Side-chain substitutions in a minibinder against an archaeal EthD domain-containing protein

A helical asparagine, hydrogen-bonded to two binder strands, was the most distinctive residue of the site. It belonged to an archaeal EthD domain-containing protein, the target against which variants of a 92-residue minibinder were ranked. All structures and binding effects came from computation rather than measurement.

Target sequence: MPEKNIGFIVMYHQPEDKKKFDKRYQKHLAVFEENAGNVVESAEVLKVDDESFYQMAIVKFKPGTDFNAMMNSPAMKIVVDDVLDFVPEDKFKVFPITQTLY

Starting binder sequence: MRILEITLPLKDANKYSYAVYDDEGEEIMTMFLSAKEVDGKSVLRFLVLDPEQDLTKPLTLRITSEDGPPGGLPDGIYDTPLKDNVRVIPLN

A model of the two together, with the target as the first chain:
């Protein structure tokens, strides 16, 4: 059974201004949908009750999506540029995810 | 997380696709972050997504051009061994 990365998690640290972050993030969701939505199976955005982290996004790609190709493509670069417009590099973390079905 | 910072004489770097390979030809898990022009060269930054990835051995950058910018790399695949033009930067 092939083991592949099926998507990623983004963890956002606490922003300086939660209301400004939330409003700006709505634009980011639109940018993400426009550029990557065609390869996304599901996406969830969760607020995190934590002193350090504020928000988590869980993105799963459709079966057959090449994870490394997608993460390093021009389309994904547009998404990354958008997040970097309002979140510094050291204020978010990206974790690849794999899935084991039991 | 660690960043691979790669400096190349490459224009319009945001228009290409990338892959990074280890010394055994295996693709490492990355996410392309940015490309900035500094002193006539492009400085590319990639997140390394596997915290246990060995970055002490030679790496190769693959650049794929498909419908690329005018005056840029012709369509195709270009493998560039990384030597003195790569840095590993810890990110916290």
């Amino acid at each position: 059974m092939p083991e592949k990365n099926i998507g990623f998690i983004v963890m956002y640290h606490q922003p300086e201004d939660k209301k400004k972050f939330d409003k700006r993030y709505q634009k980011h969701l639109a940018v993400f949908e426009e550029n990557a939505g065609n390869v996304v199976e599901s996406a969830e955005v969760l607020k995190v009750d934590d002193e350090s982290f504020y928000q988590m996004a869980i993105v799963k790609f459709k079966p057959g999506t090449d994870f490394n190709a997608m993460m390093n493509s021009p389309a994904m670069k547009i998404v990354v540029d958008d997040v970097l417009d309002f979140v510094p590099e050291d204020k978010f973390k990206v974790f690849p995810i794999t899935q084991t079905l039991y | 997380m660690r960043i691979l910072e790669i400096t190349l004489p490459l224009k319009d770097a945001n228009k290409y696709s990338y892959a990074v390979y280890d010394d055994e030809g295996e693709e490492i898990m990355t996410m392309f972050l940015s490309a900035k022009e500094v002193d006539g060269k492009s400085v590319l930054r990639f997140l390394v997504l596997d915290p246990e990835q060995d970055l002490t051995k030679p790496l190769t950058l693959r650049i794929t051009s498909e419908d690329g910018p005018p005056g840029g790399l012709p369509d195709g695949i270009y493998d560039t061994p990384l030597k003195d033009n790569v840095r590993v930067i810890p990110l916290n």

In the starting model, this asparagine, target Asn72, formed hydrogen bonds with binder Tyr18 on the second strand and Thr30 and Phe32 on the third. Nearby, the target presented a hydrophobic surface comprising Phe67, Met71, Val80, Val94 and Pro96, along with the charged Lys77, Glu89 and Lys93. Each design was built from the running best, initially the starting binder, and compared with it.

The first design carried tyrosine in place of Ile3, a residue on the binder's first strand that grazed target Glu89. The substitution was predicted to be neutral and was not kept. The tyrosine lay against Glu89, and binder Leu33 settled against target Leu84, but these additions brought no evident advantage.

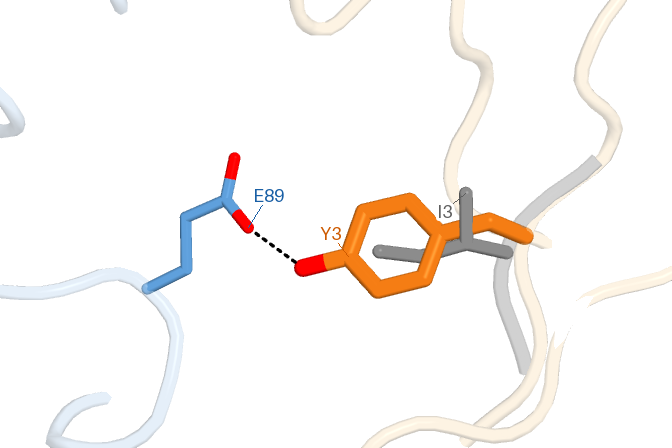
Tyrosine in place of binder Ile3 near target Glu89, with the old side chain gray, the new one orange and the target residue blue. Throughout, dashed lines are the polar contacts of just the one model drawn; some don't hold up in repeat predictions, and the text doesn't count them.

On the third strand, aspartate was tried in place of Met31, which nestled among target Met71, Val80 and Val94. This design ranked far worse, and it could not be placed reliably on the target. Burying a carboxylate among nonpolar side chains probably carried a desolvation cost that nothing repaid.

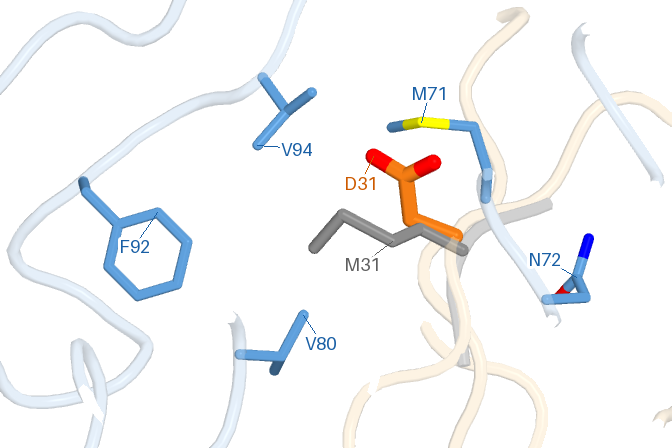
Aspartate in place of binder Met31, overlaid on the earlier design's pose, with target Met71, Val80 and Val94.

Serine in place of Met31 altered the same contact with target Met71, Val80 and Val94. It was predicted to weaken binding. Serine reached only Met71, although binder Leu33 gained contact with target Leu84 and Glu89, and binder Asn92 made a backbone hydrogen bond to target Lys93. The small polar side chain presumably left the hydrophobic patch underfilled, while escaping the penalty of a charge.

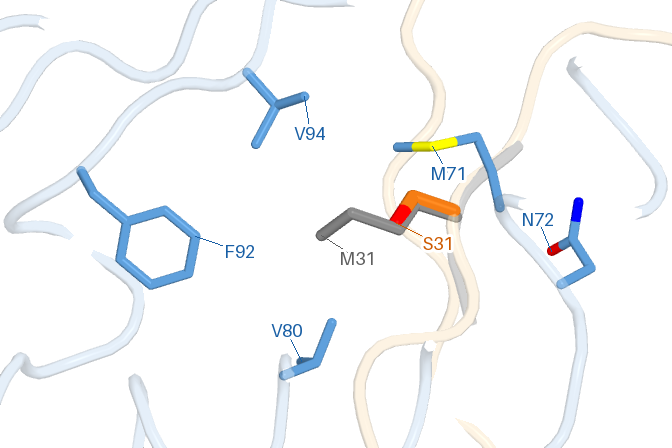
Serine in place of binder Met31, among target Met71, Asn72, Val80, Phe92 and Val94.

Further along that strand, a design had alanine in place of Leu33, which lightly touched target Lys77, Val80, Asp81, Leu84 and Glu89. The complex was predicted to be destabilized. No dependable pose emerged, but the result suggested that the leucine's glancing contacts were useful in sum.

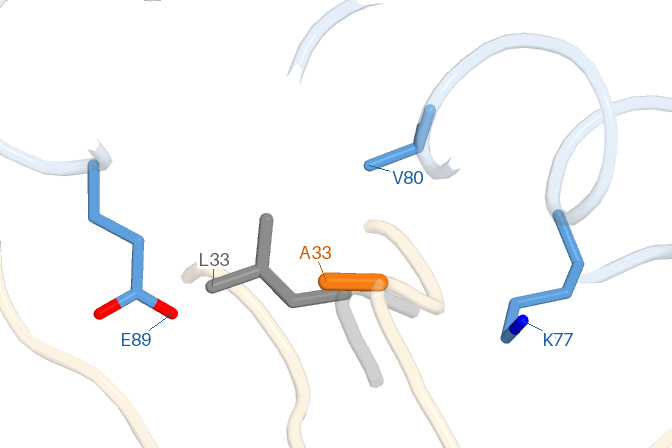
Alanine in place of binder Leu33, near target Lys77, Val80 and Glu89.

Alanine was also tried in place of Leu49, a binder loop residue resting on target Phe67, Val94 and Pro96. This was predicted to be strongly deleterious, and the binding arrangement became uncertain. A methyl group was probably too small to cover the nonpolar surface that leucine had spanned.

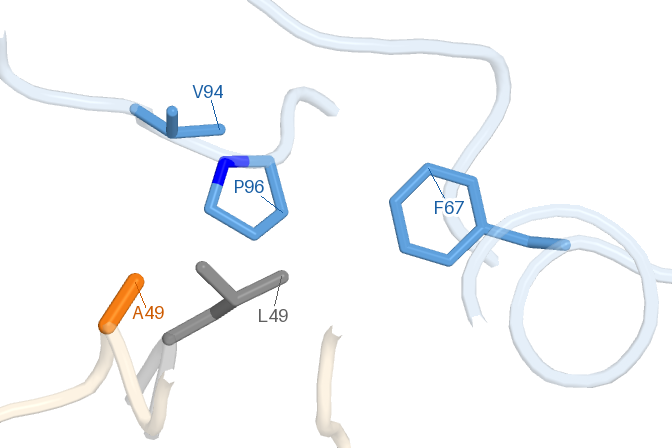
Alanine in place of binder Leu49, facing target Phe67, Val94 and Pro96.

The next design had methionine in place of Arg45, which formed a salt bridge from the binder's fourth strand to target Glu89. Predicted binding weakened greatly, with no trustworthy pose to inspect. Methionine is long and flexible but uncharged, which pointed to the charge pair as the important feature.

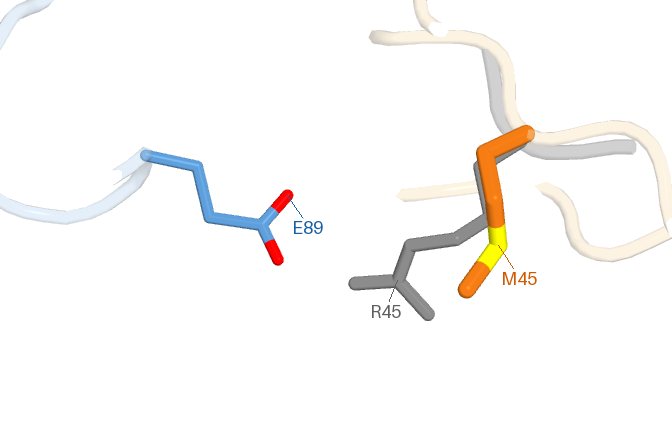
Methionine in place of binder Arg45, opposite target Glu89.

At the binder's C-terminus, lysine was put in place of Asn92, which brushed target Asp90 and Lys93. The design ranked about level with the running best and was not retained. Lysine touched the same residues just as faintly, forming no salt bridge with Asp90, perhaps because the chain end was mobile and exposed.

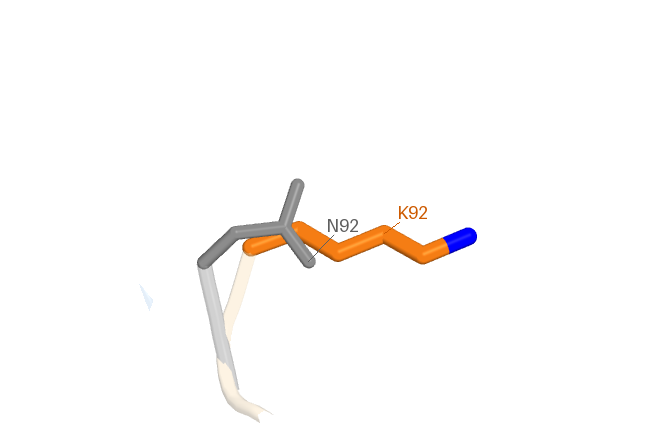
Lysine in place of binder Asn92, with no target residue close enough to be drawn.

Phenylalanine in place of Asn92 brought an aromatic ring to that same fringe beside target Asp90 and Lys93. It ranked worse. Only a faint contact with Lys93 remained, so the ring may have lacked a nonpolar surface to shelter it at a position that accepted polar residues.

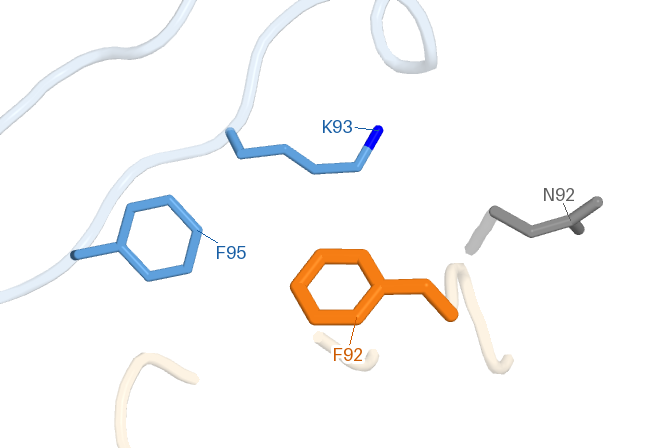
Phenylalanine in place of binder Asn92, near target Lys93 and Phe95.

Another design set phenylalanine in place of Met31, the binder residue lodged against target Met71, Val80 and Val94. The substitution was predicted to be deleterious. The ring kept those partners and added target Met76, while binder Glu27 and Asn92 gained hydrogen bonds to target Asn68 and Lys93, respectively. However, binder Asn14 lost its hydrogen bond to target Lys77. The rigid ring may have shifted an interface to which flexible methionine could conform.

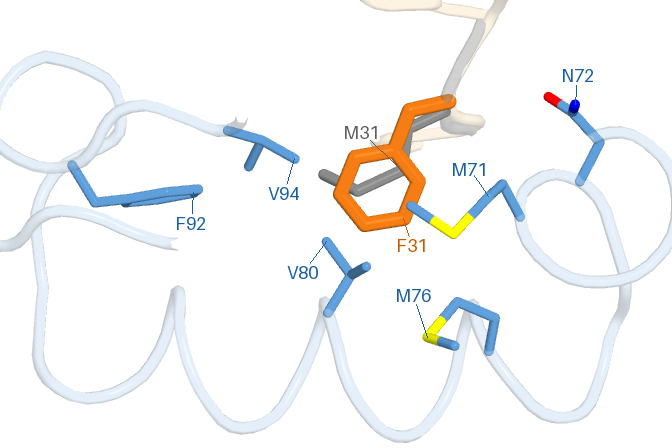
Phenylalanine in place of binder Met31, among target Met71, Met76, Val80 and Val94.

Threonine was then introduced in place of Ser34, a third-strand residue in slight contact with target Lys77 and Glu89. It was predicted to strengthen binding, and this design became the running best. Threonine also grazed target Leu84, against which binder Leu33 now packed, while binder Leu47 eased away from target Val94. As a β-branched residue, threonine favors strands and may have steadied this segment.

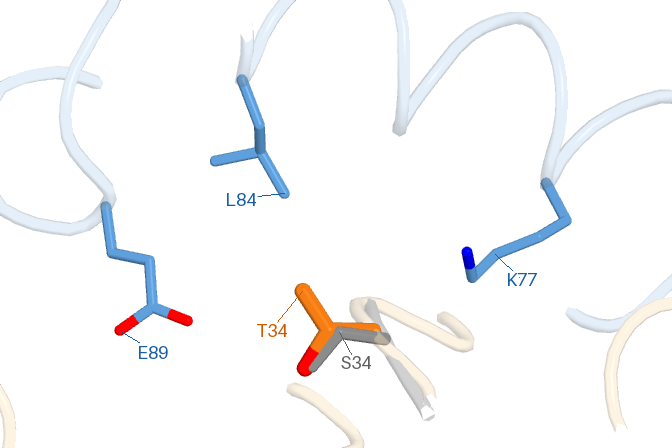
Threonine in place of binder Ser34, near target Lys77, Leu84 and Glu89.

With Thr34 retained, the next design had glutamate in place of Met1, the binder's N-terminal residue, which leaned on target Lys93. It ranked better and was carried forward. Glutamate still lay against Lys93, and binder Leu91 lost its packing with target Glu89. Attraction to the positive lysine was a plausible reason, although this model showed no salt bridge between them.

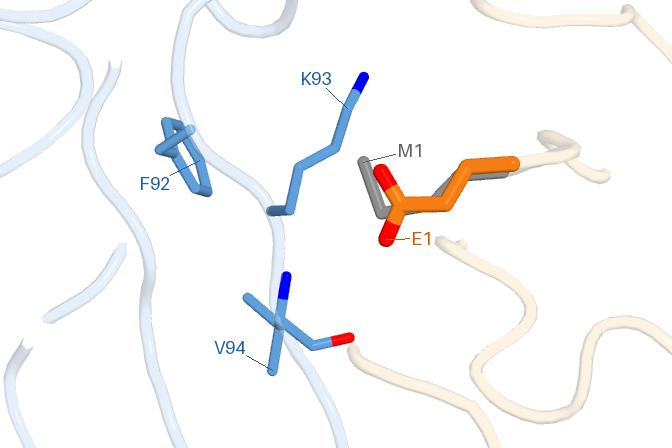
Glutamate in place of binder Met1, beside target Phe92, Lys93 and Val94.

Glutamine in place of Leu47 changed a fourth-strand residue that packed against target Val94, though not in every model. The substitution was predicted to destabilize the complex. Glutamine only skimmed Val94, and a new salt bridge from binder Glu1 to target Lys93 did not make up the difference. A polar amide was probably a poor partner for the valine's methyl groups.

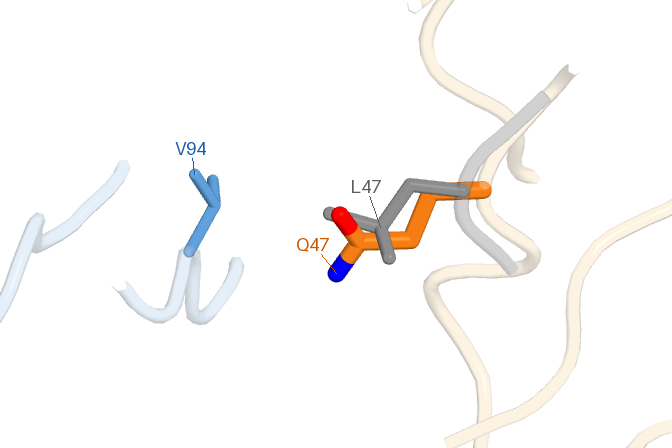
Glutamine in place of binder Leu47, next to target Val94.

In a binder loop, phenylalanine was tried in place of Glu27, which rested against target Asn68. A large loss of binding strength was predicted, and the model gave no reliable placement. The bulky nonpolar ring may have been ill suited to this polar part of the site.

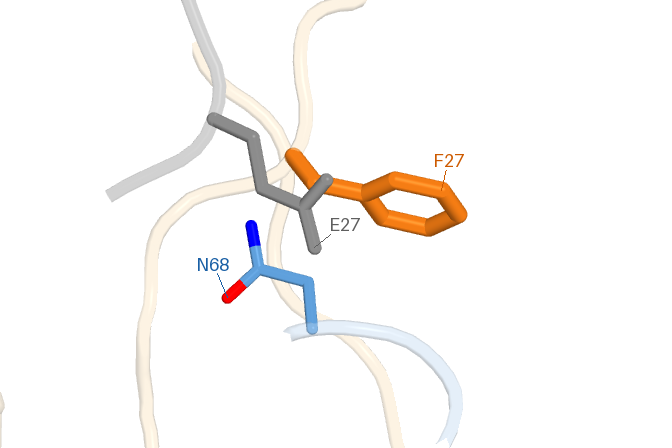
Phenylalanine in place of binder Glu27, beside target Asn68.

The following design carried leucine in place of Phe46, a fourth-strand residue that only just reached target Asn72. It ranked far worse. Leucine made no consistent target contact, and binder Tyr18 lost its backbone hydrogen bond with Asn72. Binder Asn14 and Leu33 also lost packing against target Lys77 and Glu89, respectively, although binder Glu1 bonded to the backbone of target Val94 and binder Met29 met target Phe67. The phenylalanine probably acted indirectly, bracing the binder's strands in position.

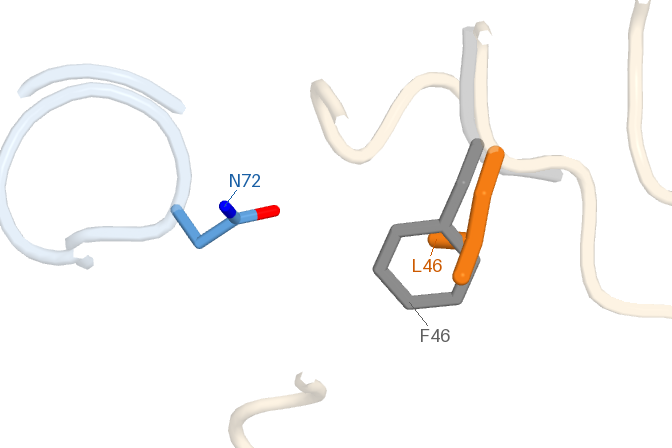
Leucine in place of binder Phe46, near target Asn72.

Valine in place of Ile3 shortened the first-strand side chain that grazed target Glu89. The substitution was predicted to be beneficial and joined Glu1 and Thr34 in the running best. Valine had no persistent contact with the target, and binder Leu33 ceased to pack against Glu89, so the contacts did not explain the gain.

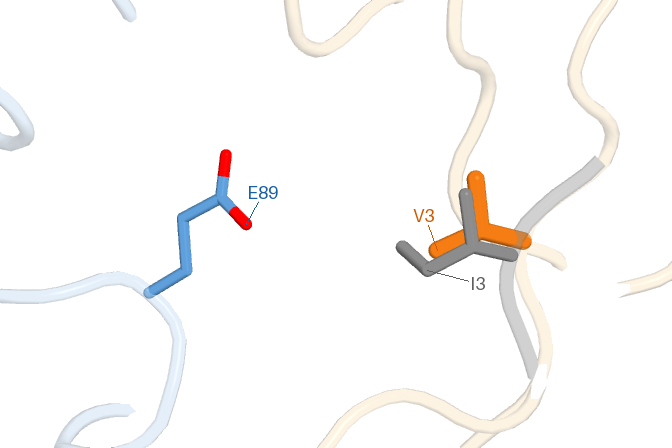
Valine in place of binder Ile3, near target Glu89.

Leucine was next put in place of Glu27, the binder loop residue lying against target Asn68. The complex was predicted to be greatly destabilized. Leucine kept that contact, and the binder gained hydrogen bonds from Glu1 to the backbone of target Val94 and from the Thr30 backbone to Asn68. Binder Phe32 packed against target Asn72, but binder Leu33 drew away from target Leu84. Together with the phenylalanine result, this suggested that the polarity or charge of Glu27 mattered, although the contacts did not show why.

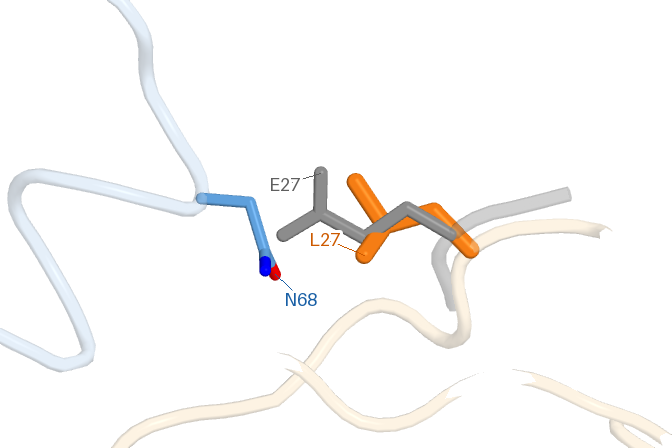
Leucine in place of binder Glu27, beside target Asn68.

Phenylalanine in place of Leu47 enlarged the fourth-strand side chain that met target Val94. This design ranked far worse than the running best. The ring contacted target Phe92 as well as Val94, and binder Glu1 bonded to the Val94 backbone, but binder Leu33 lost its packing against target Leu84. The added bulk may have levered the neighboring strand away.

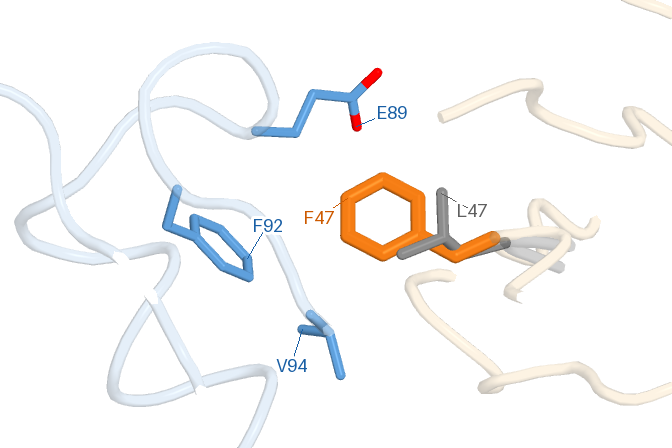
Phenylalanine in place of binder Leu47, with target Glu89, Phe92 and Val94.

The best design overall combined glutamate in place of Met1, valine in place of Ile3 and threonine in place of Ser34. It ranked far better than the starting binder, and its interface was predicted with confidence.

Final binder sequence: ERVLEITLPLKDANKYSYAVYDDEGEEIMTMFLTAKEVDGKSVLRFLVLDPEQDLTKPLTLRITSEDGPPGGLPDGIYDTPLKDNVRVIPLN

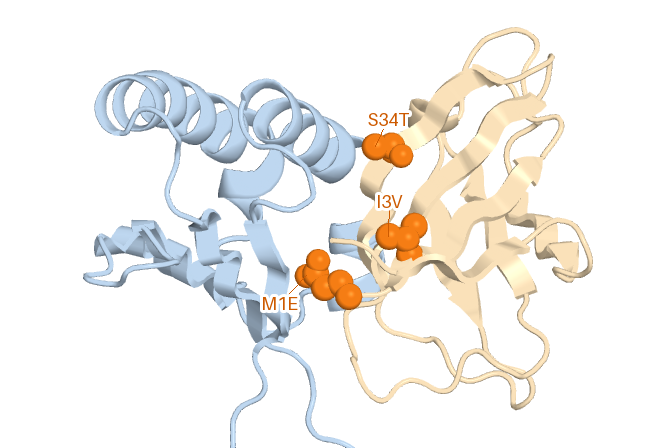
The whole final complex, with the target pale blue, the binder pale orange and the side chains that differ from the start as orange spheres.

Taken together, the predictions favored a binder that covered the target's hydrophobic surface with medium-sized, nonaromatic side chains: Met31 against target Met71, Val80 and Val94, Leu49 against target Phe67, Val94 and Pro96, Leu47 against target Val94, and Leu33 against target Leu84. Around this core they favored a positive Arg45 opposite target Glu89, a polar Glu27 beside target Asn68, and an aromatic Phe46, which probably supported the hydrogen bonding to target Asn72. At the margins, they preferred an acidic residue at binder position 1 near target Lys93, valine at 3 and threonine at 34.

The predictions disfavored small or polar residues in the hydrophobic core, phenylalanine at binder positions 31, 47 and 92, hydrophobic residues at 27, and loss of the charge at 45. Additional contacts were not enough to improve a design's rank when a side chain's size or polarity appeared mismatched to its surroundings.